# Side-chain replacements in a minibinder against a Knr4/Smi1-like protein

The target was a Knr4/Smi1-like domain-containing protein from Bacillota.

Target sequence: MKIKQDTIVRPLPSEELIKNHEKFWRLLLPESFLEFIKENNGVEVEEAIFECNNRGYAMERFLCILDDIENHPKGIYDIDVVFSQIGERLTDNEDLVGAEVLPIASLFAGDFVCLDFRTNKNNPTICIWSHEESGEFEPVTYNLADNFTGLLKMFSIDTK

Starting binder sequence: MSRDDQYIILLAKFWRALFADDDDPDETEEEAREKRKFKKFLVREFWKVLKKKMREDEERERR

Predicted structure:
């Protein structure tokens, strides 16, 4: 896979904007993801076809972090905009505060690549969240990679 | 931006506004939990309304 540099969503998220989102989600984003999104916010990917659990997927783009979602042409791809639509299908815990499965990239047909904090909040894995199979408080996910660095290596995406 | 995109953005703004208010230091943990449950319920009901409007707009455009 190859990122399309001309599709990077601007402005790039500041340290403070990211910290506000982490507080809101009650999560600390892994350093590898922070390094990525600070330079490649919401970027599209080319030839992003892969398999997981004997199923084929096509990646559309990474999601973005934006301060002003209303007046931005890519506001629809903001993580919180996605989360607000599907949040109850991302957890089996009605009492959850914040987030535990956080969407970070959109796949075609309504699925998402997510950071999965359910097993270890300090070292999230990567999963695919299935739109078709998930229900309210009944998430269906498939493990994809051990961490975000592992995801980038799997896709041959170079990081600085 | 499409009309559906505008409804989706409205949901996200509603969600951010509901969950942006500060923790009340005088609330018990139970009171805070019940308030969060109510906020989640409001977001869910609002989303149902917005989805219904998107379907109604789509049907109106097909006429």
């Amino acid at each position: 896979m190859k990122i399309k540099q001309d599709t990077i969503v601007r402005p790039l998220p500041s340290e403070e904007l990211i910290k506000n989102h982490e507080k809101f989600w009650r999560l600390l984003l892994p350093e590898s993801f922070l390094e990525f999104i600070k330079e490649n916010n919401g970027v599209e990917v080319e030839e992003a076809i892969f398999e997981c659990n004997n199923r084929g997927y096509a990646m559309e783009r990474f999601l973005c972090i934006l301060d002003d979602i209303e007046n931005h042409p890519k506001g629809i791809y903001d993580i919180d905009v996605v989360f607000s639509q599907i949040g109850e299908r991302l957890t089996d815990n009605e009492d959850l505060v914040g987030a535990e499965v956080l969407p970070i990239a959109s796949l075609f047909a309504g699925d998402f690549v997510c950071l999965d904090f359910r097993t270890n909040k300090n070292n999230p894995t990567i999963c695919i969240w299935s739109h078709e199979e998930s229900g309210e408080f009944e998430p269906v996910t498939y493990n994809l990679a051990d961490n975000f660095t592992g995801l980038l290596k799997m896709f041959s995406i170079d990081t600085k | 931006m499409s009309r559906d995109d505008q409804y989706i953005i409205l949901l996200a703004k509603f969600w951010r506004a509901l969950f942006a208010d500060d923790d009340d230091p005088d609330e018990t943990e139970e009171e805070a939990r019940e308030k969060r449950k109510f906020k989640k319920f409001l977001v869910r009901e609002f989303w149902k309304v917005l989805k219904k409007k998107m379907r109604e707009d789509e049907e109106r455009e097909r006429r």

Every structure and effect reported here was computed rather than measured.

## Step 1. I8W/A12G/K40R

In the binder's first helix, I8 lay against target I76 and Q85, and A12 against target V81. In its second helix, K40 formed a hydrogen bond to the backbone of target L96. With I8W/A12G/K40R, the binder was predicted to hold the target far less firmly, and the starting design remained the template for further replacements.

The variant could not be placed reliably on the target, so its contacts were unknown. Glycine removes the methyl group that met V81 and tends to destabilize helices, which made A12G a plausible but unproven cause.

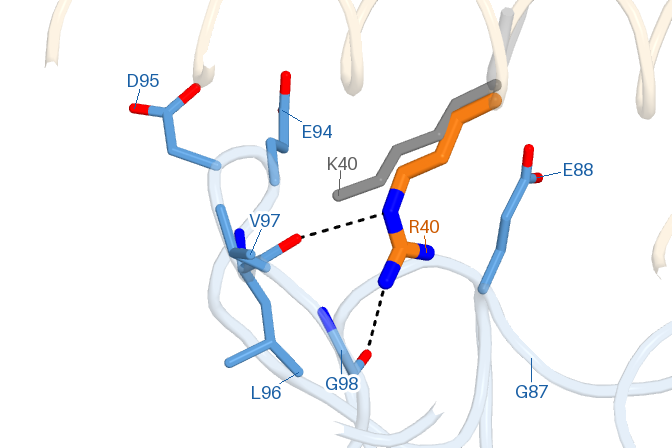
K40R near target E94, D95, L96 and V97, with the old side chain gray, the new one orange and the target's residues blue. These views use one predicted model apiece and draw its polar contacts as dashes; some don't hold up in repeat predictions, and the text doesn't count them.

## Step 2. D22E

Binder D22, in the loop between the helices, had no lasting contact with the target. Predicted binding after D22E was on par with that of the template, which was retained.

Glutamate, longer by a methylene group, formed a salt bridge with target K23. Ion pairs on flexible loops often gain little once the loss of hydration and mobility is paid for, as may have happened here.

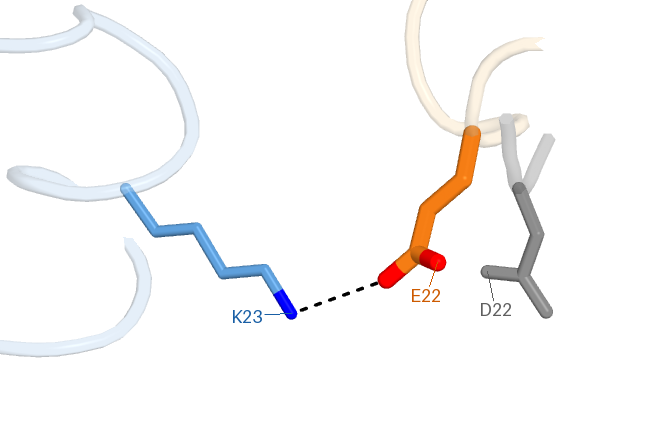
D22E in the binder, beside target K23.

## Step 3. F19D

Binder F19, at the end of the first helix, rested against target F24. The F19D variant was expected to bind less avidly than the template and was set aside.

Aspartate still touched F24 and added a salt bridge to target R26, but binder L11 lost contact with target Q85, and binder W15 with target D80. The new charge pair apparently could not make up for the loss of packing between aromatic rings and the loosening along the helix.

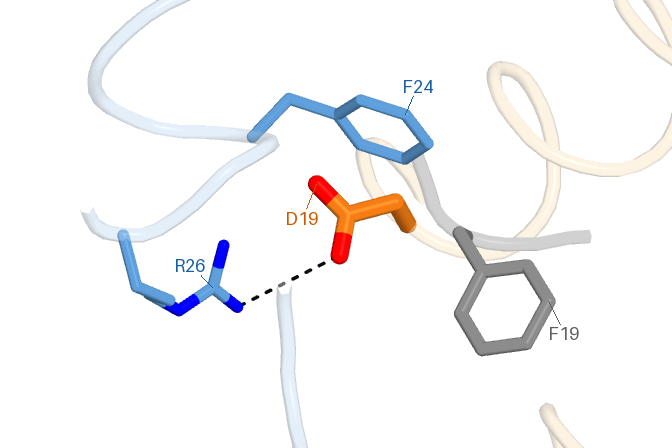
F19D in the binder, with target F24 and R26.

## Step 4. A20T

Binder A20, in the loop, only grazed target F24. In the A20T mutant, modelled binding was preserved, and the template stayed unchanged.

Threonine made the same marginal contact. The position probably lay too near the rim of the interface for a modest gain in size and polarity to matter.

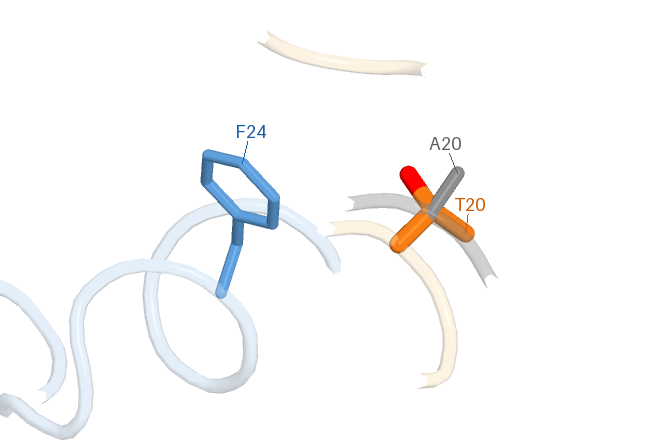
A20T in the binder, next to target F24.

## Step 5. I8V/R16K/R33E

Binder I8 touched target I76 and Q85, while binder R33 brushed target D95. Binder R16 lay along target I69 and D80 and formed salt bridges with D78 and D80. The complex with the I8V/R16K/R33E variant was computed to be less tight than that with the template, and the replacements were dropped.

Valine kept Q85 but no longer reached I76. Lysine kept D80 but lost I69 and D78, perhaps because its amine cannot span neighboring carboxylates as a guanidinium group can. The new glutamate put a negative charge near D95. Any of these changes could have contributed.

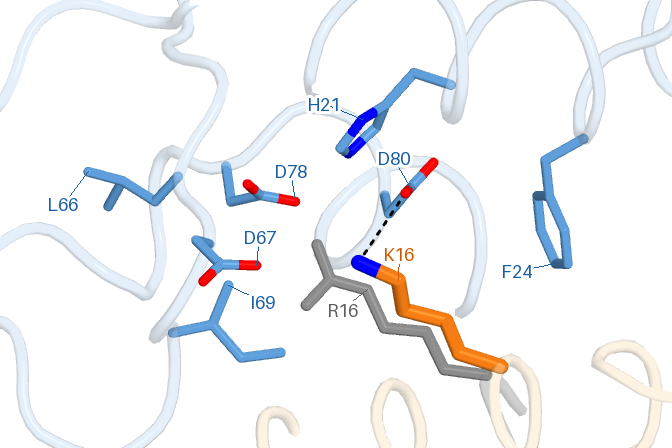
R16K in the binder, among target residues including I69, D78 and D80.

## Step 6. I8N/A12S/A20M

Binder I8 met target I76 and Q85, binder A12 met target V81, and binder A20 lay at the edge of target F24. With I8N/A12S/A20M, the binder was predicted to hold the target much less firmly, so the template stood.

No dependable bound arrangement emerged. Asparagine and serine brought polar groups to positions that had faced the nonpolar I76 and V81, a likely penalty, although the effects of the three replacements could not be separated.

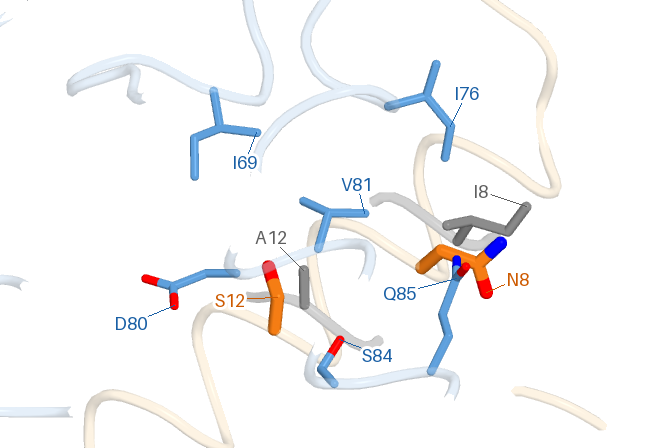
A12S and I8N in the binder, with target residues including I76, V81 and Q85.

## Step 7. D5V/D23I/K37Y

Binder D5 leaned on target I76, binder D23 only skimmed target R26, and binder K37 formed a salt bridge with target D95. Computed binding after D5V/D23I/K37Y was far worse than that of the template, and the variant was discarded.

Its position on the target was too uncertain for contacts to explain the result. Tyrosine could not have preserved the ion pair with D95, but the exchange of two acids for nonpolar residues might also have mattered.

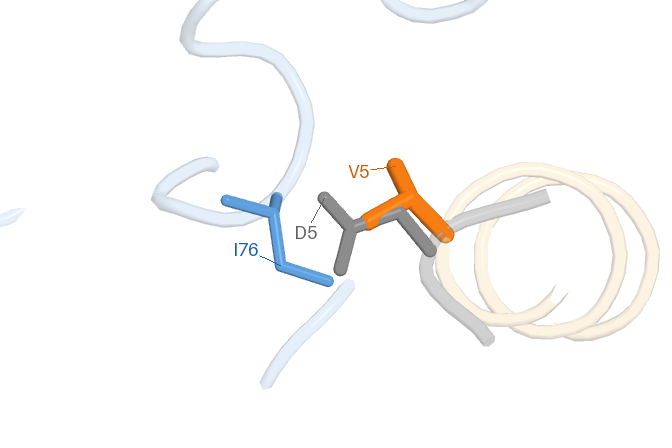
D5V in the binder, beside target I76.

## Step 8. I8W/R36Y/W47R

Binder I8 sat against target I76 and Q85. On the binder's second helix, R36 touched target V97 and W47 touched target Q85. The I8W/R36Y/W47R variant was expected to bind far more avidly than the template, and it became the new template.

W8 offered a broader surface to I76 and Q85. Y36 kept V97 and added a hydrogen bond to the backbone of target G98. R47 still lay against Q85, but also formed hydrogen bonds to the target backbone at S84 and Q85 and a salt bridge with target E88. Elsewhere, binder K13 reached target I69 and binder R16 bonded to the backbone of target D67, while binder L11 lost Q85.

The gain probably came from adding polar bonds while keeping most of the packing, though no single replacement could be credited. I8W had also been present in step 1, so the loss there was unlikely to reflect the tryptophan alone.

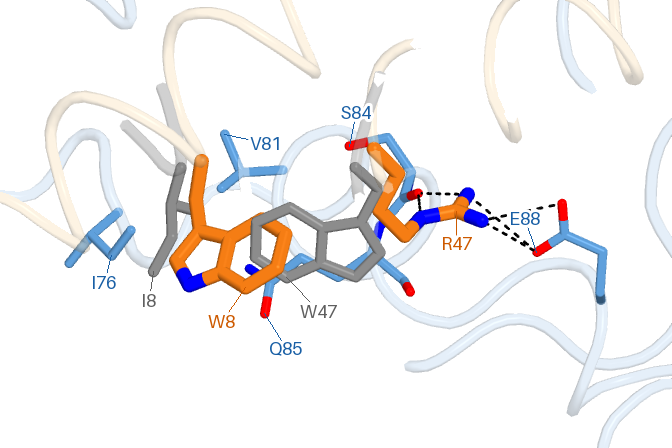
I8W and W47R in the binder, with target I76, V81, S84, Q85 and E88.

## Step 9. K13T

Binder K13 lay across target I69 and E70 and paired its charge with E70. In the K13T mutant, predicted binding was about the same, and the template kept its lysine.

Threonine gave up I69 but stayed against E70, with a hydrogen bond in place of the salt bridge, and binder I9 picked up target I76. Either the ion pair was worth little or the new contacts compensated for it.

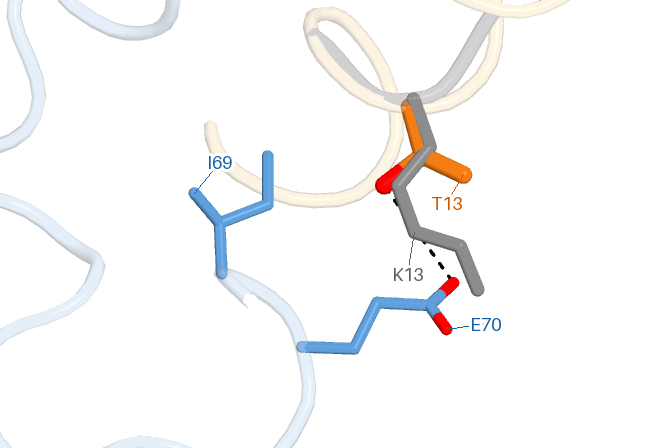
K13T in the binder, with target I69 and E70.

## Step 10. Y36L

Binder Y36 rested on target V97 and formed a hydrogen bond to the backbone of target G98. The modelled complex with the Y36L variant was less tight than that with the template, so tyrosine was kept.

Leucine lost both interactions and touched target D95 instead, while the salt bridge from binder K37 to D95 disappeared. Nonpolar bulk alone seemed insufficient at this site, which was better served by a long aromatic side chain able to form a hydrogen bond.

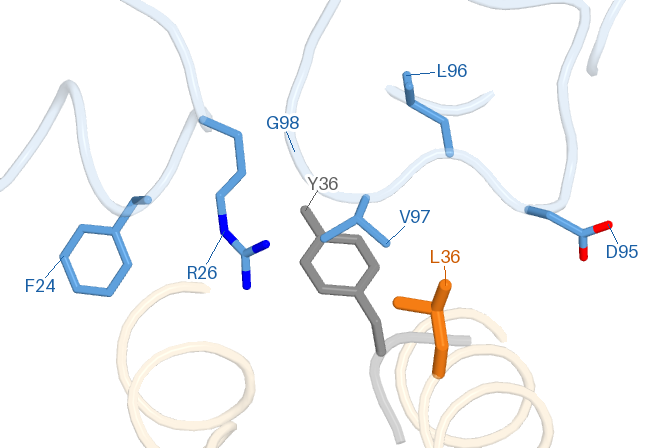
Y36L in the binder, among target residues including D95, V97 and G98.

## Step 11. R33K

Binder R33 made only glancing contact with target D95 and V97. With R33K, the binder was predicted to hold the target about as firmly, and the template was left as it was.

Lysine retained the positive charge and a faint contact with V97. A conservative exchange at so peripheral a position presumably had little to disturb.

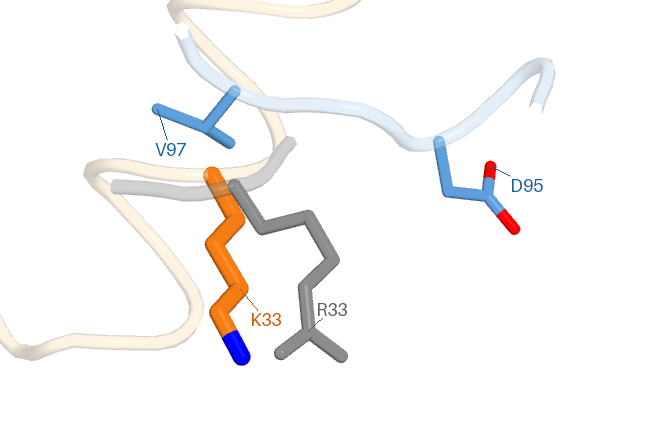
R33K in the binder, near target D95 and V97.

## Step 12. D5E/K13L/Y36R

Binder D5 touched target I76, binder K13 engaged target I69 and E70, and binder Y36 met target V97 and G98. Computed binding after D5E/K13L/Y36R was worse than that of the template, and none of the replacements was carried forward.

Glutamate kept I76, and leucine kept the packing of K13 without its salt bridge. Arginine still touched V97, but lost the bond to G98 and brought a positive charge near target R26. Since the salt bridge had been dispensable in step 9 and position 36 sensitive in step 10, Y36R was the likeliest cause, though it was not tested alone.

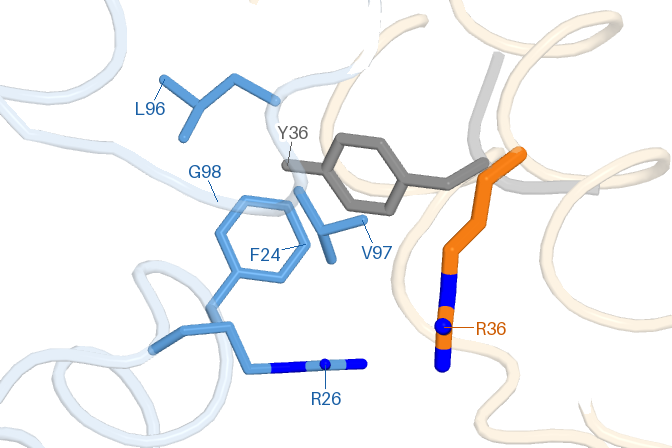
Y36R in the binder, among target residues including R26, V97 and G98.

## Step 13. I9V

Binder I9 was in contact with target I69, E70, G75 and V81. The I9V variant was expected to bind about as well as the template and was not adopted.

The shorter valine retained I69 and E70 but lost G75 and V81, which suggested that those latter contacts contributed little from this position.

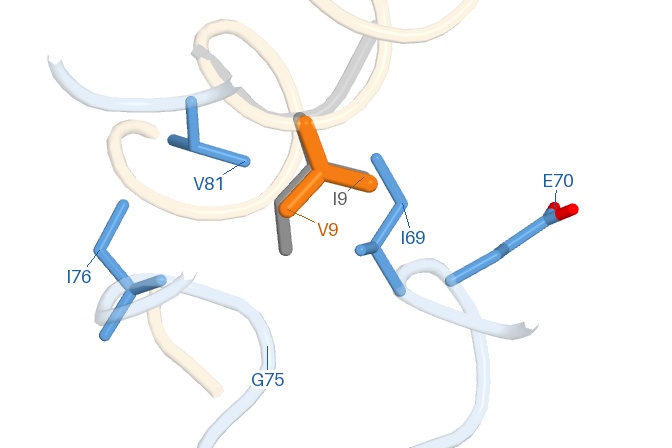
I9V in the binder, with target I69, E70, G75, I76 and V81.

## Step 14. W15Y

Binder W15, in the first helix, lay against target F24, D80, F83 and S84. In the W15Y mutant, predicted binding was enhanced, and this variant became the template.

Tyrosine touched the same residues, so the contacts did not explain the gain. Its smaller ring and hydroxyl group may have been a better match for a site that mixes aromatic and polar side chains.

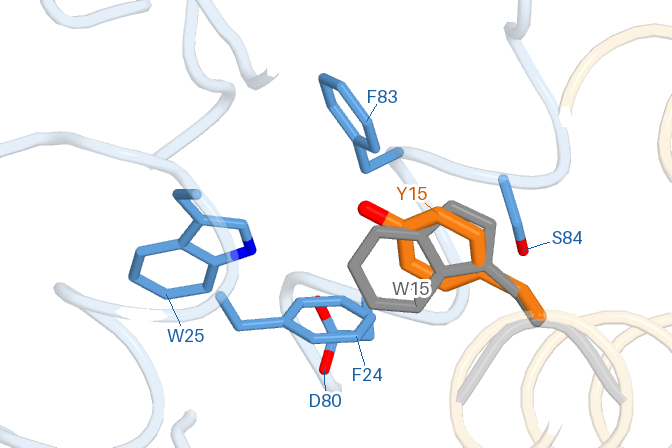
W15Y in the binder, with target F24, W25, D80, F83 and S84.

## Step 15. D22E

In the new template, binder D22 still had no persistent partner on the target. The complex with the D22E variant was computed to be about as tight as that with the template, and aspartate remained.

As in step 2, glutamate formed a salt bridge with target K23. The same result in two backgrounds strengthened the inference that this ion pair added little.

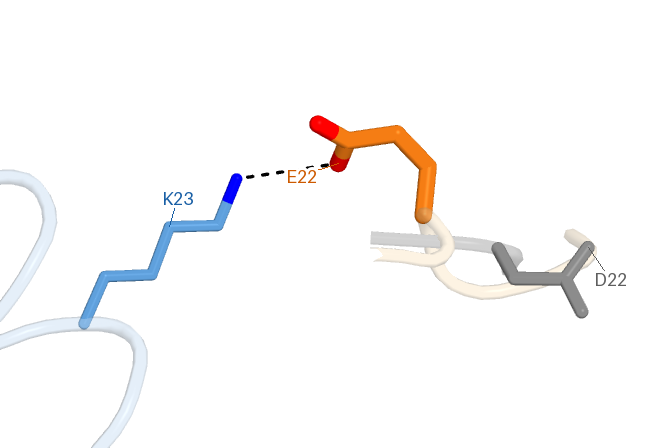
D22E in the binder, shown with target K23.

## Step 16. I9Y

In this template, binder I9 touched target I69 and E70. With I9Y, the binder was predicted to hold the target less firmly, and isoleucine was retained.

Tyrosine kept those partners, extended to target G75, I76 and V81, and formed a hydrogen bond to the I76 backbone. Binder K13 and R16, however, both lost contact with I69. The large ring may have gained its contacts by crowding its neighbors, whereas the small valine of step 13 had been tolerated.

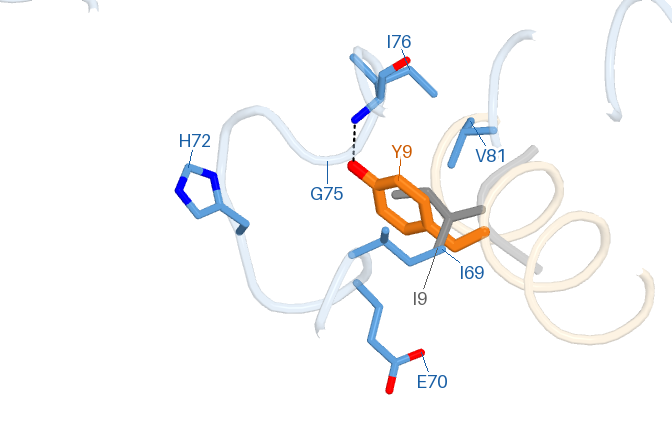
I9Y in the binder, among target residues including I69, E70, G75, I76 and V81.

## Step 17. D5L/L11F/A12G

Along the binder's first helix, D5 met target I76, L11 met target S84, and A12 met target V81. Modelled binding after D5L/L11F/A12G was far worse than that of the template, which was kept.

No trustworthy placement was obtained from which to read contacts. Glycine at position 12 again accompanied a large loss, possibly through weaker packing and a less stable helix, but the bulkier residue at 11 or the lost charge at 5 could also have been responsible.

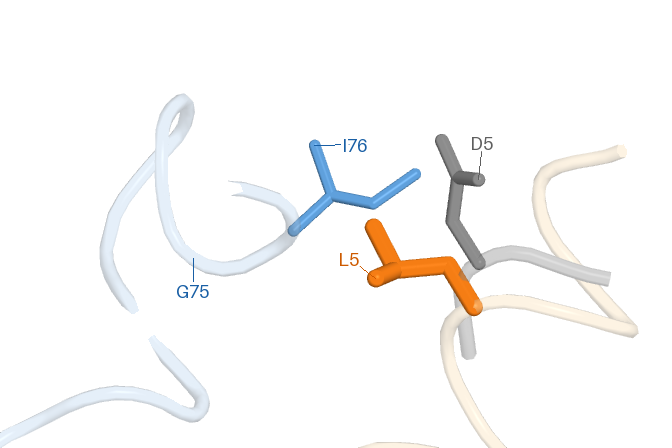
D5L in the binder, beside target G75 and I76.

## The resulting design

The best design was the template established in step 14. It carried I8W/W15Y/R36Y/W47R and was predicted to bind far better than the starting design.

Final binder sequence: MSRDDQYWILLAKFYRALFADDDDPDETEEEAREKYKFKKFLVREFRKVLKKKMREDEERERR

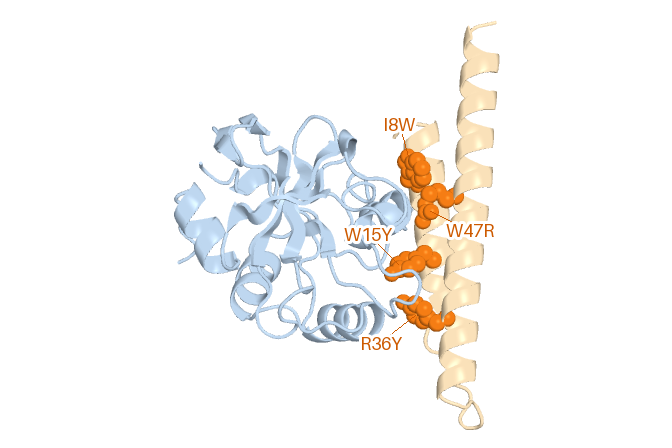
The whole final complex, with the target pale blue, the binder pale orange and the side chains that differ from the start as orange spheres.

## What the target asked of a binder

On the binder's first helix, the predictions favored aromatic residues facing target F24: tyrosine over tryptophan at 15, and phenylalanine over aspartate at 19. Position 9 suited a compact aliphatic residue, isoleucine or valine, against target I69 and E70. Combined replacements gave less direct support for a large nonpolar residue at 8 against target I76 and Q85, alanine at 12 against target V81, and arginine at 16 bridging target D78 and D80.

On the second helix, the predictions favored side chains that bonded to the target's backbone. Tyrosine at 36 did so at target G98 while resting on V97. Arginine at 47, introduced only in combination, did so at target S84 and Q85 while pairing with E88. Binder positions 13, 20, 22 and 33 accepted the single replacements tried without benefit.

The predictions argued against tyrosine at 9, aspartate at 19 and leucine at 36 and, less certainly, against placing like charges near target R26 or D95. Every variant that replaced binder A12 fared far worse, although each carried other changes too. An added salt bridge or hydrogen bond was not enough in itself to improve predicted binding, and the largest gain came when such bonds joined packing that stayed largely intact.